# Reading a nanobody interface on pyruvate kinase

The starting design is a nanobody modelled against Clostridium pyruvate kinase, possibly a single domain of it.

Target: MNNFTIDRIEGEYAVLETELGDFINIKKDLIDGKFNEGDILVKKGDRFKVDDVLTKNRREYIKNMMKGMWE

Starting design: QLQLVESGGGLVQPGGSLRLSCEASGFISGISVDGWYRQAPGKQRELVAFILSDDDADYADSVKGRFTISRDNAKNTVYLQMNSLRPEDTAIYYCAKMIISFGSGYPSLKAYWGKGTPVTVSS

Folding the sequences together gives this model.
């Protein structure tokens, strides 16, 4: 299981939701590049990187859910 | 427990502007999506705009180019700037916050709604 969702940023830490629904904290400096809450990270060794394809697909899923939920 | 309070509604002439605010109090874990909805008398509630955590936003076709959703994280406040208002924009405007979790492969979601702020566009 290598996918993590950024739940929130608390100071120097990113709080990640695991694929099992648990939460872990990592230092933000372990994340390569720009990131936001809701981004999907993949773990590569001891570092993390935003997976742009998974993150984009997640955003489209959320947008569709918002539009469909209130019709 | 999360609570949302709208403000900024009122009476305005056609072509005028209003800025709605939605202040959140309390805390809850999860990815949030903030949105504005409106409901005119006798009509169904409709989506107006929403904004994701990376400030990516989307709008109903009827308001594109006239309304702008934005967020001030320091104030826990979401705004709806409404310009070039028309009589058909008359409605009660509600803010909403959707808290979404993606654990276990399927998203779970809980919606929080404000009580609404009335907007009337009339001569």
């Amino acid at each position: 299981m290598n996918n993590f969702t950024i739940d929130r940023i608390e100071g120097e830490y990113a709080v990640l939701e695991t694929e099992l629904g648990d939460f872990i904290n990592i230092k933000k400096d372990l994340i390569d590049g720009k990131f936001n809450e809701g981004d999907i990270l993949v773990k590569k060794g001891d570092r993390f990187k935003v997976d742009d394809v998974l993150t984009k697909n997640r955003r489209e899923y959320i947008k569709n859910m918002m539009k469909g939920m209130w019709e | 427990q999360l609570q949302l309070v709208e403000s900024g509604g009122g009476l305005v002439q056609p072509g005028g502007s209003l800025r709605l605010s939605c202040e959140a109090s309390g805390f809850i874990s999860g990815i949030s999506v903030d949105g504005w909805y409106r409901q005119a008398p006798g009509k169904q509630r409709e989506l107006v705009a929403f904004i994701l955590s990376d400030d990516d936003a989307d709008y109903a076709d009827s308001v594109k180019g006239r309304f702008t959703i934005s967020r001030d994280n320091a104030k826990n406040t979401v705004y709806l700037q409404m310009n070039s208002l028309r009589p058909e924009d008359t409605a009660i405007y509600y803010c909403a916050k959707m808290i979404i979790s993606f654990g276990s492969g399927y998203p779970s979601l809980k919606a929080y709604w404000g009580k609404g702020t009335p907007v009337t566009v009339s001569s």

The binder's CDR2 and framework lie along the target's helical stretch from R58 to W70. CDR3 spans that stretch and target E17 and E19, while CDR1 reaches target D7 and R8. Numbering is sequential along each chain, not an antibody scheme.

All structures and effects on binding are computed, not measured. Each round makes swaps in the parent sequence, the best design so far. Swapped residues are always the binder's, and the partners they touch are the target's.

## The helical face and nearby strands

Round 1 tries S29F, D54E and M98F. S29 grazes D7 and R8, D54 pairs with R59, and M98 touches M66 and M69. The predicted effect on binding is negligible, so the parent stays. F29 meets R8 and F98 keeps both methionines, but E54 disengages; gains and losses may cancel.

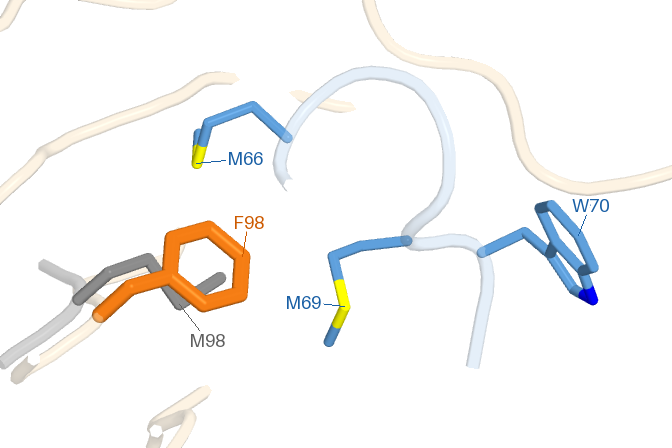
M98F near target M66, M69 and W70, with the old side chain gray, the new orange and target residues blue. Here and below, any dashes link polar atoms that lie close in one sampled model; some don't hold up in repeat predictions, and the text doesn't count them.

Round 2 combines I31V, M98F and S101R. I31 touches T5 and G38, M98 touches the methionines, and S101 hydrogen-bonds to E17. The variant is predicted to bind more strongly and becomes the parent sequence. R101 forms a salt bridge with E17, rests on F23 and bonds to G21's backbone, while V31 and F98 gain no partners. Arginine's charge and reach plausibly help, though no swap is isolated.

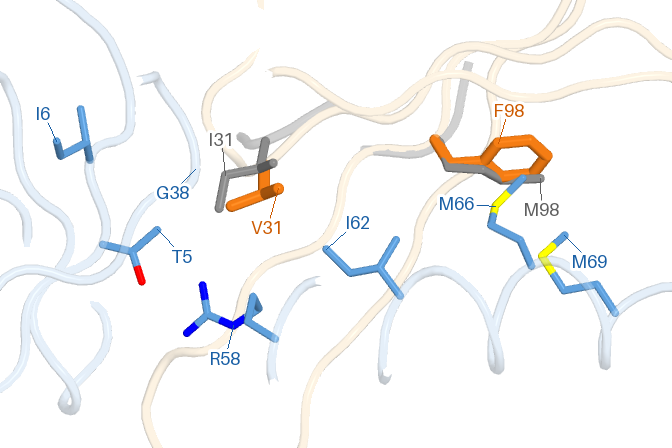
I31V and M98F with target T5, G38, M66 and M69.

Round 3 makes F50S, F102N and S104I. F50 lies against K63, M66 and K67, F102 against R58, Y61 and I62, and S104 shares a backbone bond with E19. The modelled hold is looser than the parent's. The pose shifts, N102 turns to polar partners and the E19 bond disappears. Removing two rings probably leaves the helical face poorly covered.

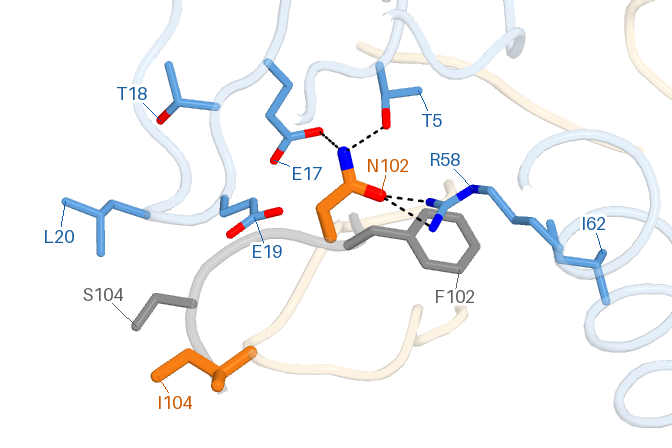
F102N and S104I with target T5, E17, E19 and R58.

Round 4 pairs G30N with F50Y, where G30's backbone bonds to D7 and F50 covers the helix. The computed effect is unfavorable. N30 adds a bond to E37, but Y50 trades K63 and K67 for W70. The added hydroxyl may fit poorly, or rearranged CDR1 contacts may be responsible.

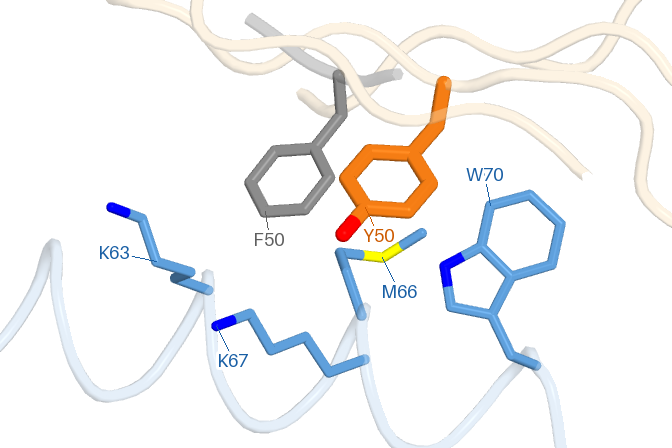
F50Y with target K63, M66, K67 and W70.

Round 5 tests F98M and Y106R. F98 touches M66 and M69, while Y106 has no lasting partner. The variant is predicted to bind about as strongly as the parent, which stays. M98 keeps M66 and R106 remains free, suggesting that position 98 needs no ring.

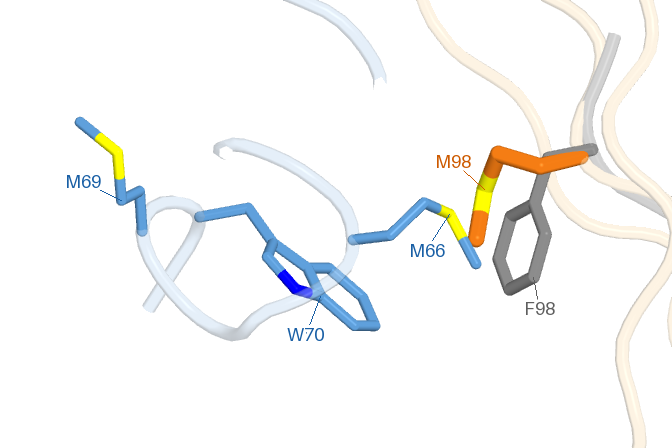
F98M with target M66, M69 and W70.

Round 6 brings S29F, V33T, F50V and L52P. S29 contacts R8 and F23, V33 and F50 share M66, and L52 touches R59 and K63. The predicted hold loosens. V50 retains only M66 and P52 only K63, so reduced coverage of the helix is a likely cause.

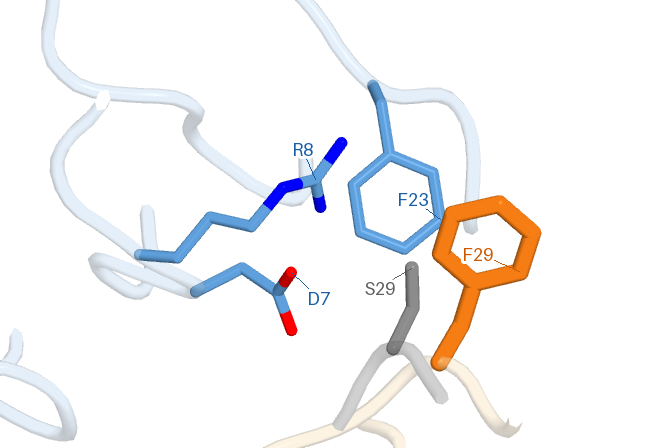
S29F with target D7, R8 and F23.

Round 7 applies V31Q and I100E to residues touching G38 and I62, respectively. The modelled effect is unfavorable, although Q31 bonds to D7's backbone and E100 pairs with R58. Burying polar groups may cost more in lost hydration than these bonds repay.

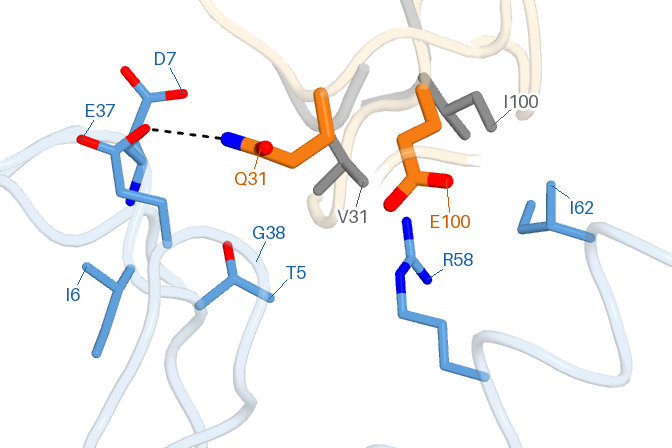
V31Q and I100E with target D7, G38, R58 and I62.

Round 8 makes F98L and R101S, where F98 meets the methionines and R101 engages E17, G21 and F23. The variant is predicted to bind far less strongly. L98 keeps both partners, whereas S101 holds only a hydrogen bond to E17. Given the tolerance at position 98, this points toward the lost arginine.

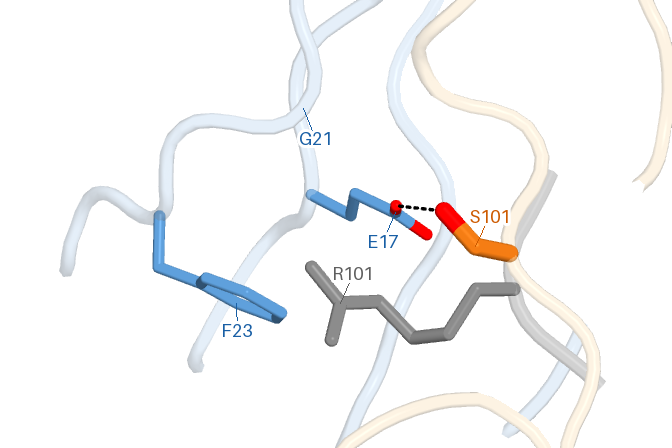
R101S with target E17, G21 and F23.

Round 9 tries S29Y, G30V, L52W and L109D. S29 and G30 bond to R8 and D7, L52 touches R59 and K63, and L109 covers M65 and M69. The computed hold is far looser. W52 adds I62, but both CDR1 bonds vanish and D109 disengages. A carboxylate probably suits the methionine patch badly.

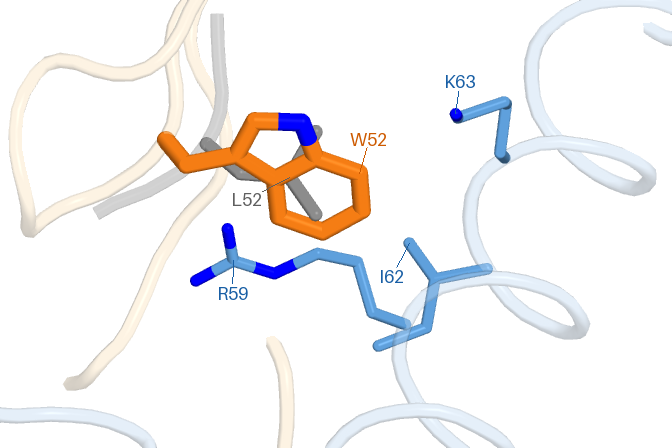
L52W with target R59, I62 and K63.

Round 10 combines F27Q, S29R, L52V and F102Q. F27 and S29 contact R8, while L52 and F102 lie on the helix. The predicted effect is strongly unfavorable. Q27 loses contact, R29 brings positive charge beside R8, V52 loses K63 and Q102 leaves the helix. Repulsion and lost nonpolar contact could both contribute.

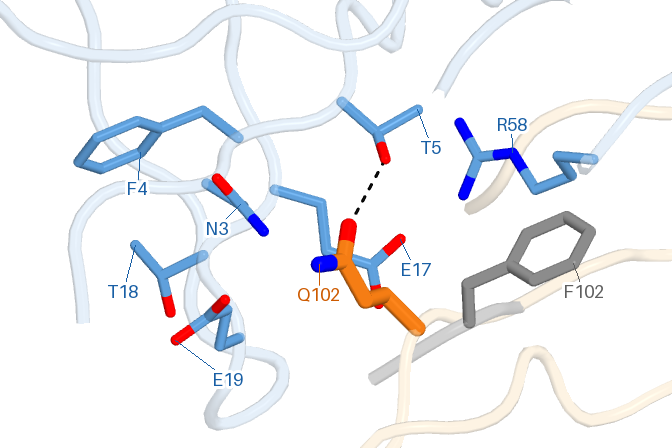
F102Q with target T5, E17, E19 and R58.

## The charged rim and the CDR3 turn

Round 11 introduces D58E and S104G. Binder D58 pairs with target K67, and S104 bonds to E19 through the backbone. The variant is predicted to bind more strongly, and both swaps carry forward. E58 keeps the salt bridge and also lies against K67, while G104 preserves the backbone bond. Longer reach or an easier turn may explain the gain.

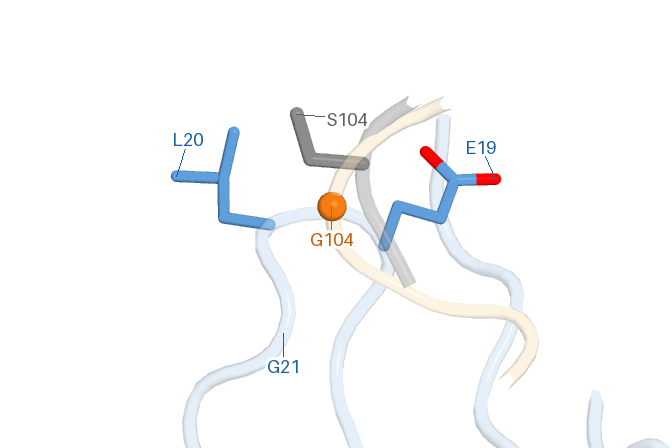
S104G with target E19, L20 and G21.

Round 12 tests S53G and A111E. S53 bonds to E37's backbone, and A111 has no stable partner. The modelled hold is neither firmer nor looser, so the parent stays. The E37 bond goes, and binder D56 replaces D54 in pairing with R59, perhaps compensating.

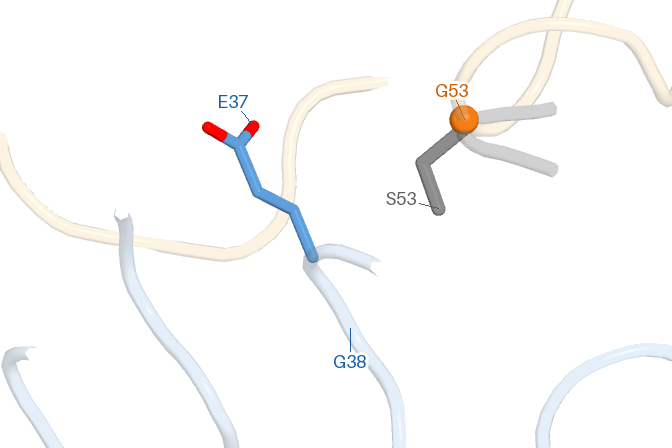
S53G with target E37 and G38.

Round 13 makes S29N, G103H and L109I. S29 touches F23, G103's backbone bonds to E17, and L109 covers M65 and M69. The computed effect is unfavorable. H103 keeps its bond, but I109 loses M69 and binder F102 slips off Y61 and I62, possibly displaced by its bulkier neighbor.

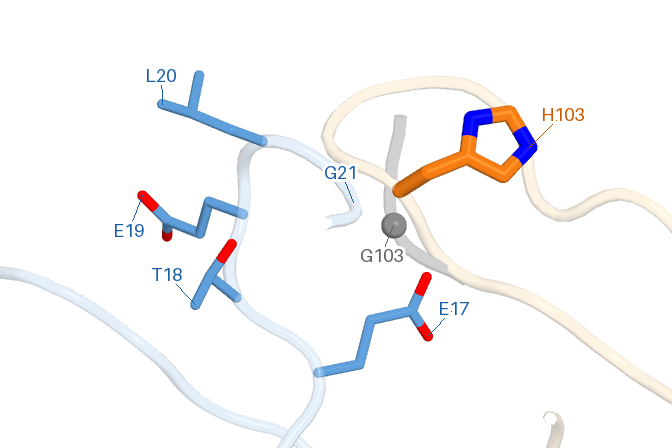
G103H with target E17 through G21.

Round 14 joins S53G and A111E with L109M, altering the E37 partner, a free position and the leucine on M65 and M69. Predicted binding roughly matches the parent's, and nothing is kept. M109 retains both partners, G53 disengages and E111 only skims M69. Methionine appears an adequate substitute for leucine.

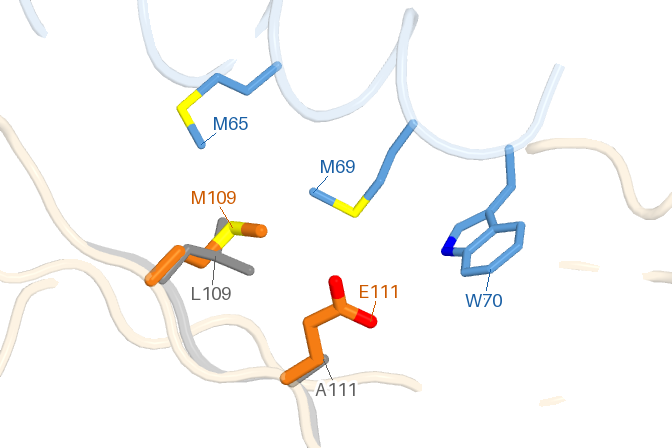
L109M and A111E with target M65, M69 and W70.

Round 15 tries S53D, D54E and F98M, at residues contacting E37, R59 and the methionines, respectively. The expected hold is about the same, and the parent stays. D53 takes over the R59 salt bridge as E54 lets go, and M98 touches M65, M66 and M69. The exchanges seem roughly even.

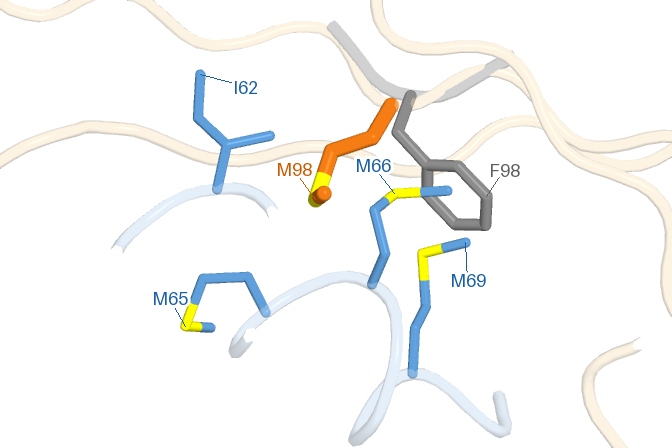
F98M with target I62, M65, M66 and M69.

## CDR1 and the edges of the site

Round 16 combines S29P, D54N, Y106I and L109M. S29 touches F23, D54 pairs with R59, Y106 is free, and L109 covers M65 and M69. The predicted effect is favorable, and all four enter the parent sequence. Their partners persist, though N54 forms no salt bridge, and binder F102 gains a backbone bond to E17. The contacts do not clearly explain the gain; proline might steady CDR1.

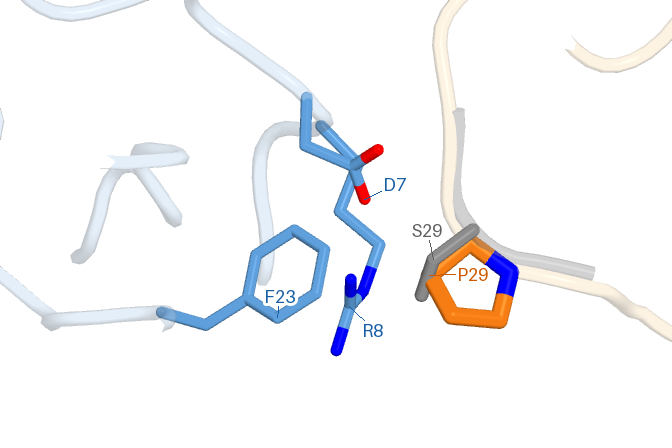
S29P with target D7, R8 and F23.

Round 17 makes F27T, G103R and G105L. F27 rests on R8, G103 bonds to E17, and G105 grazes E19. The variant is predicted to bind less strongly. T27 and L105 find no partner, and R103 trades the E17 bond for contact with G21. This turn may favor small residues.

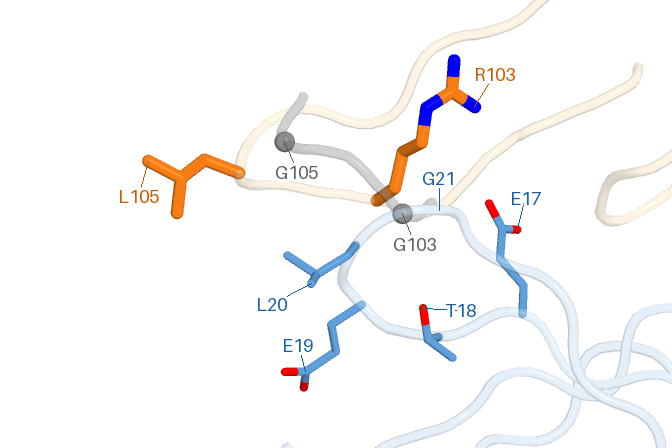
G103R and G105L with target E17 through G21.

Round 18 tests V31N, R101S, G104Y and M109I. V31 makes only glancing contacts, R101 engages E17, G21 and F23, G104 bonds to E19, and M109 covers M65 and M69. The modelled hold is looser. N31 bonds to D7 and Y104 reaches L20, but S101 keeps only E17 and other CDR1 contacts fall away, losses that probably outweigh the gains.

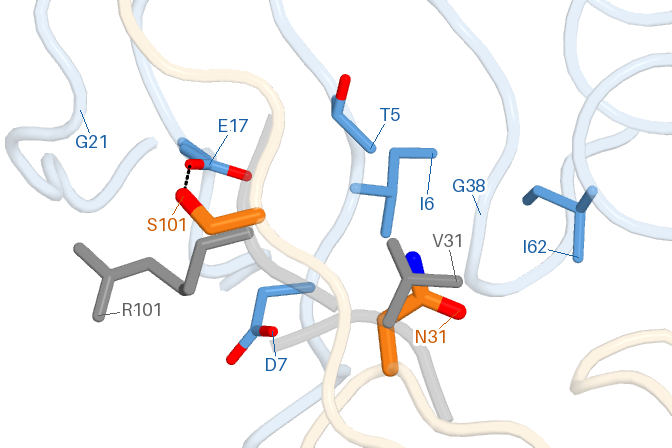
V31N and R101S with target D7, E17 and G21.

Round 19 pairs L52Y with G105N. L52 touches R59, I62 and K63, and G105 brushes E19. The computed effect is unfavorable. Y52 bonds to R59's backbone but loses K63, N105 is free, and CDR1 loses contacts with R8 and F23. The larger ring may disturb the binder's seating.

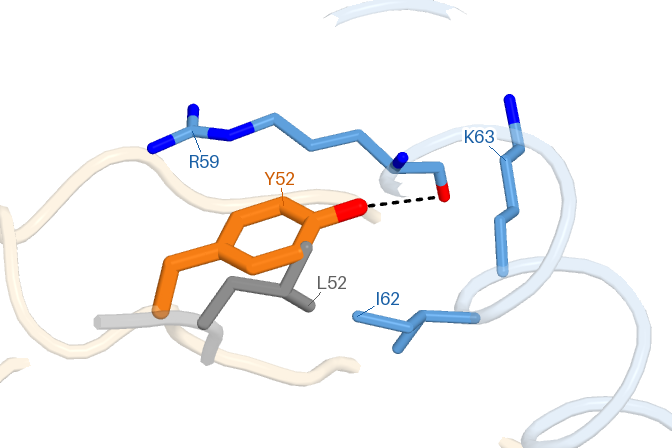
L52Y with target R59, I62 and K63.

## The whole interface

The best design comes from round 16 and carries S29P, I31V, D54N, D58E, M98F, S101R, S104G, Y106I and L109M. Its predicted binding is far better than the starting design's, with moderate confidence in the modelled interface.

Final design: QLQLVESGGGLVQPGGSLRLSCEASGFIPGVSVDGWYRQAPGKQRELVAFILSNDDAEYADSVKGRFTISRDNAKNTVYLQMNSLRPEDTAIYYCAKFIIRFGGGIPSMKAYWGKGTPVTVSS

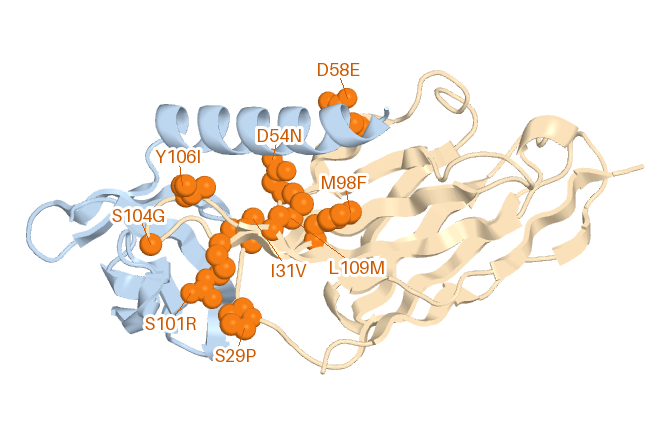
The final complex, with the target pale blue, the binder pale orange and changed side chains as orange spheres.

The predictions favor a binder that covers the target's helical face with nonpolar side chains: phenylalanine at 50 and 102, leucine at 52, isoleucine at 100, phenylalanine or methionine at 98, and leucine or methionine at 109. Around that core, they favor arginine at 101 for target E17 and F23, glutamate at 58 for target K67, a ring at 27 for target R8, and glycines at 103 to 105. Binder positions 53, 54 and 106 appear tolerant.

Because swaps come in groups, these preferences are inferences. The predictions disfavor shrinking the core or making it polar, placing large rings at 52, and adding positive charge beside target R8, even when new hydrogen bonds form.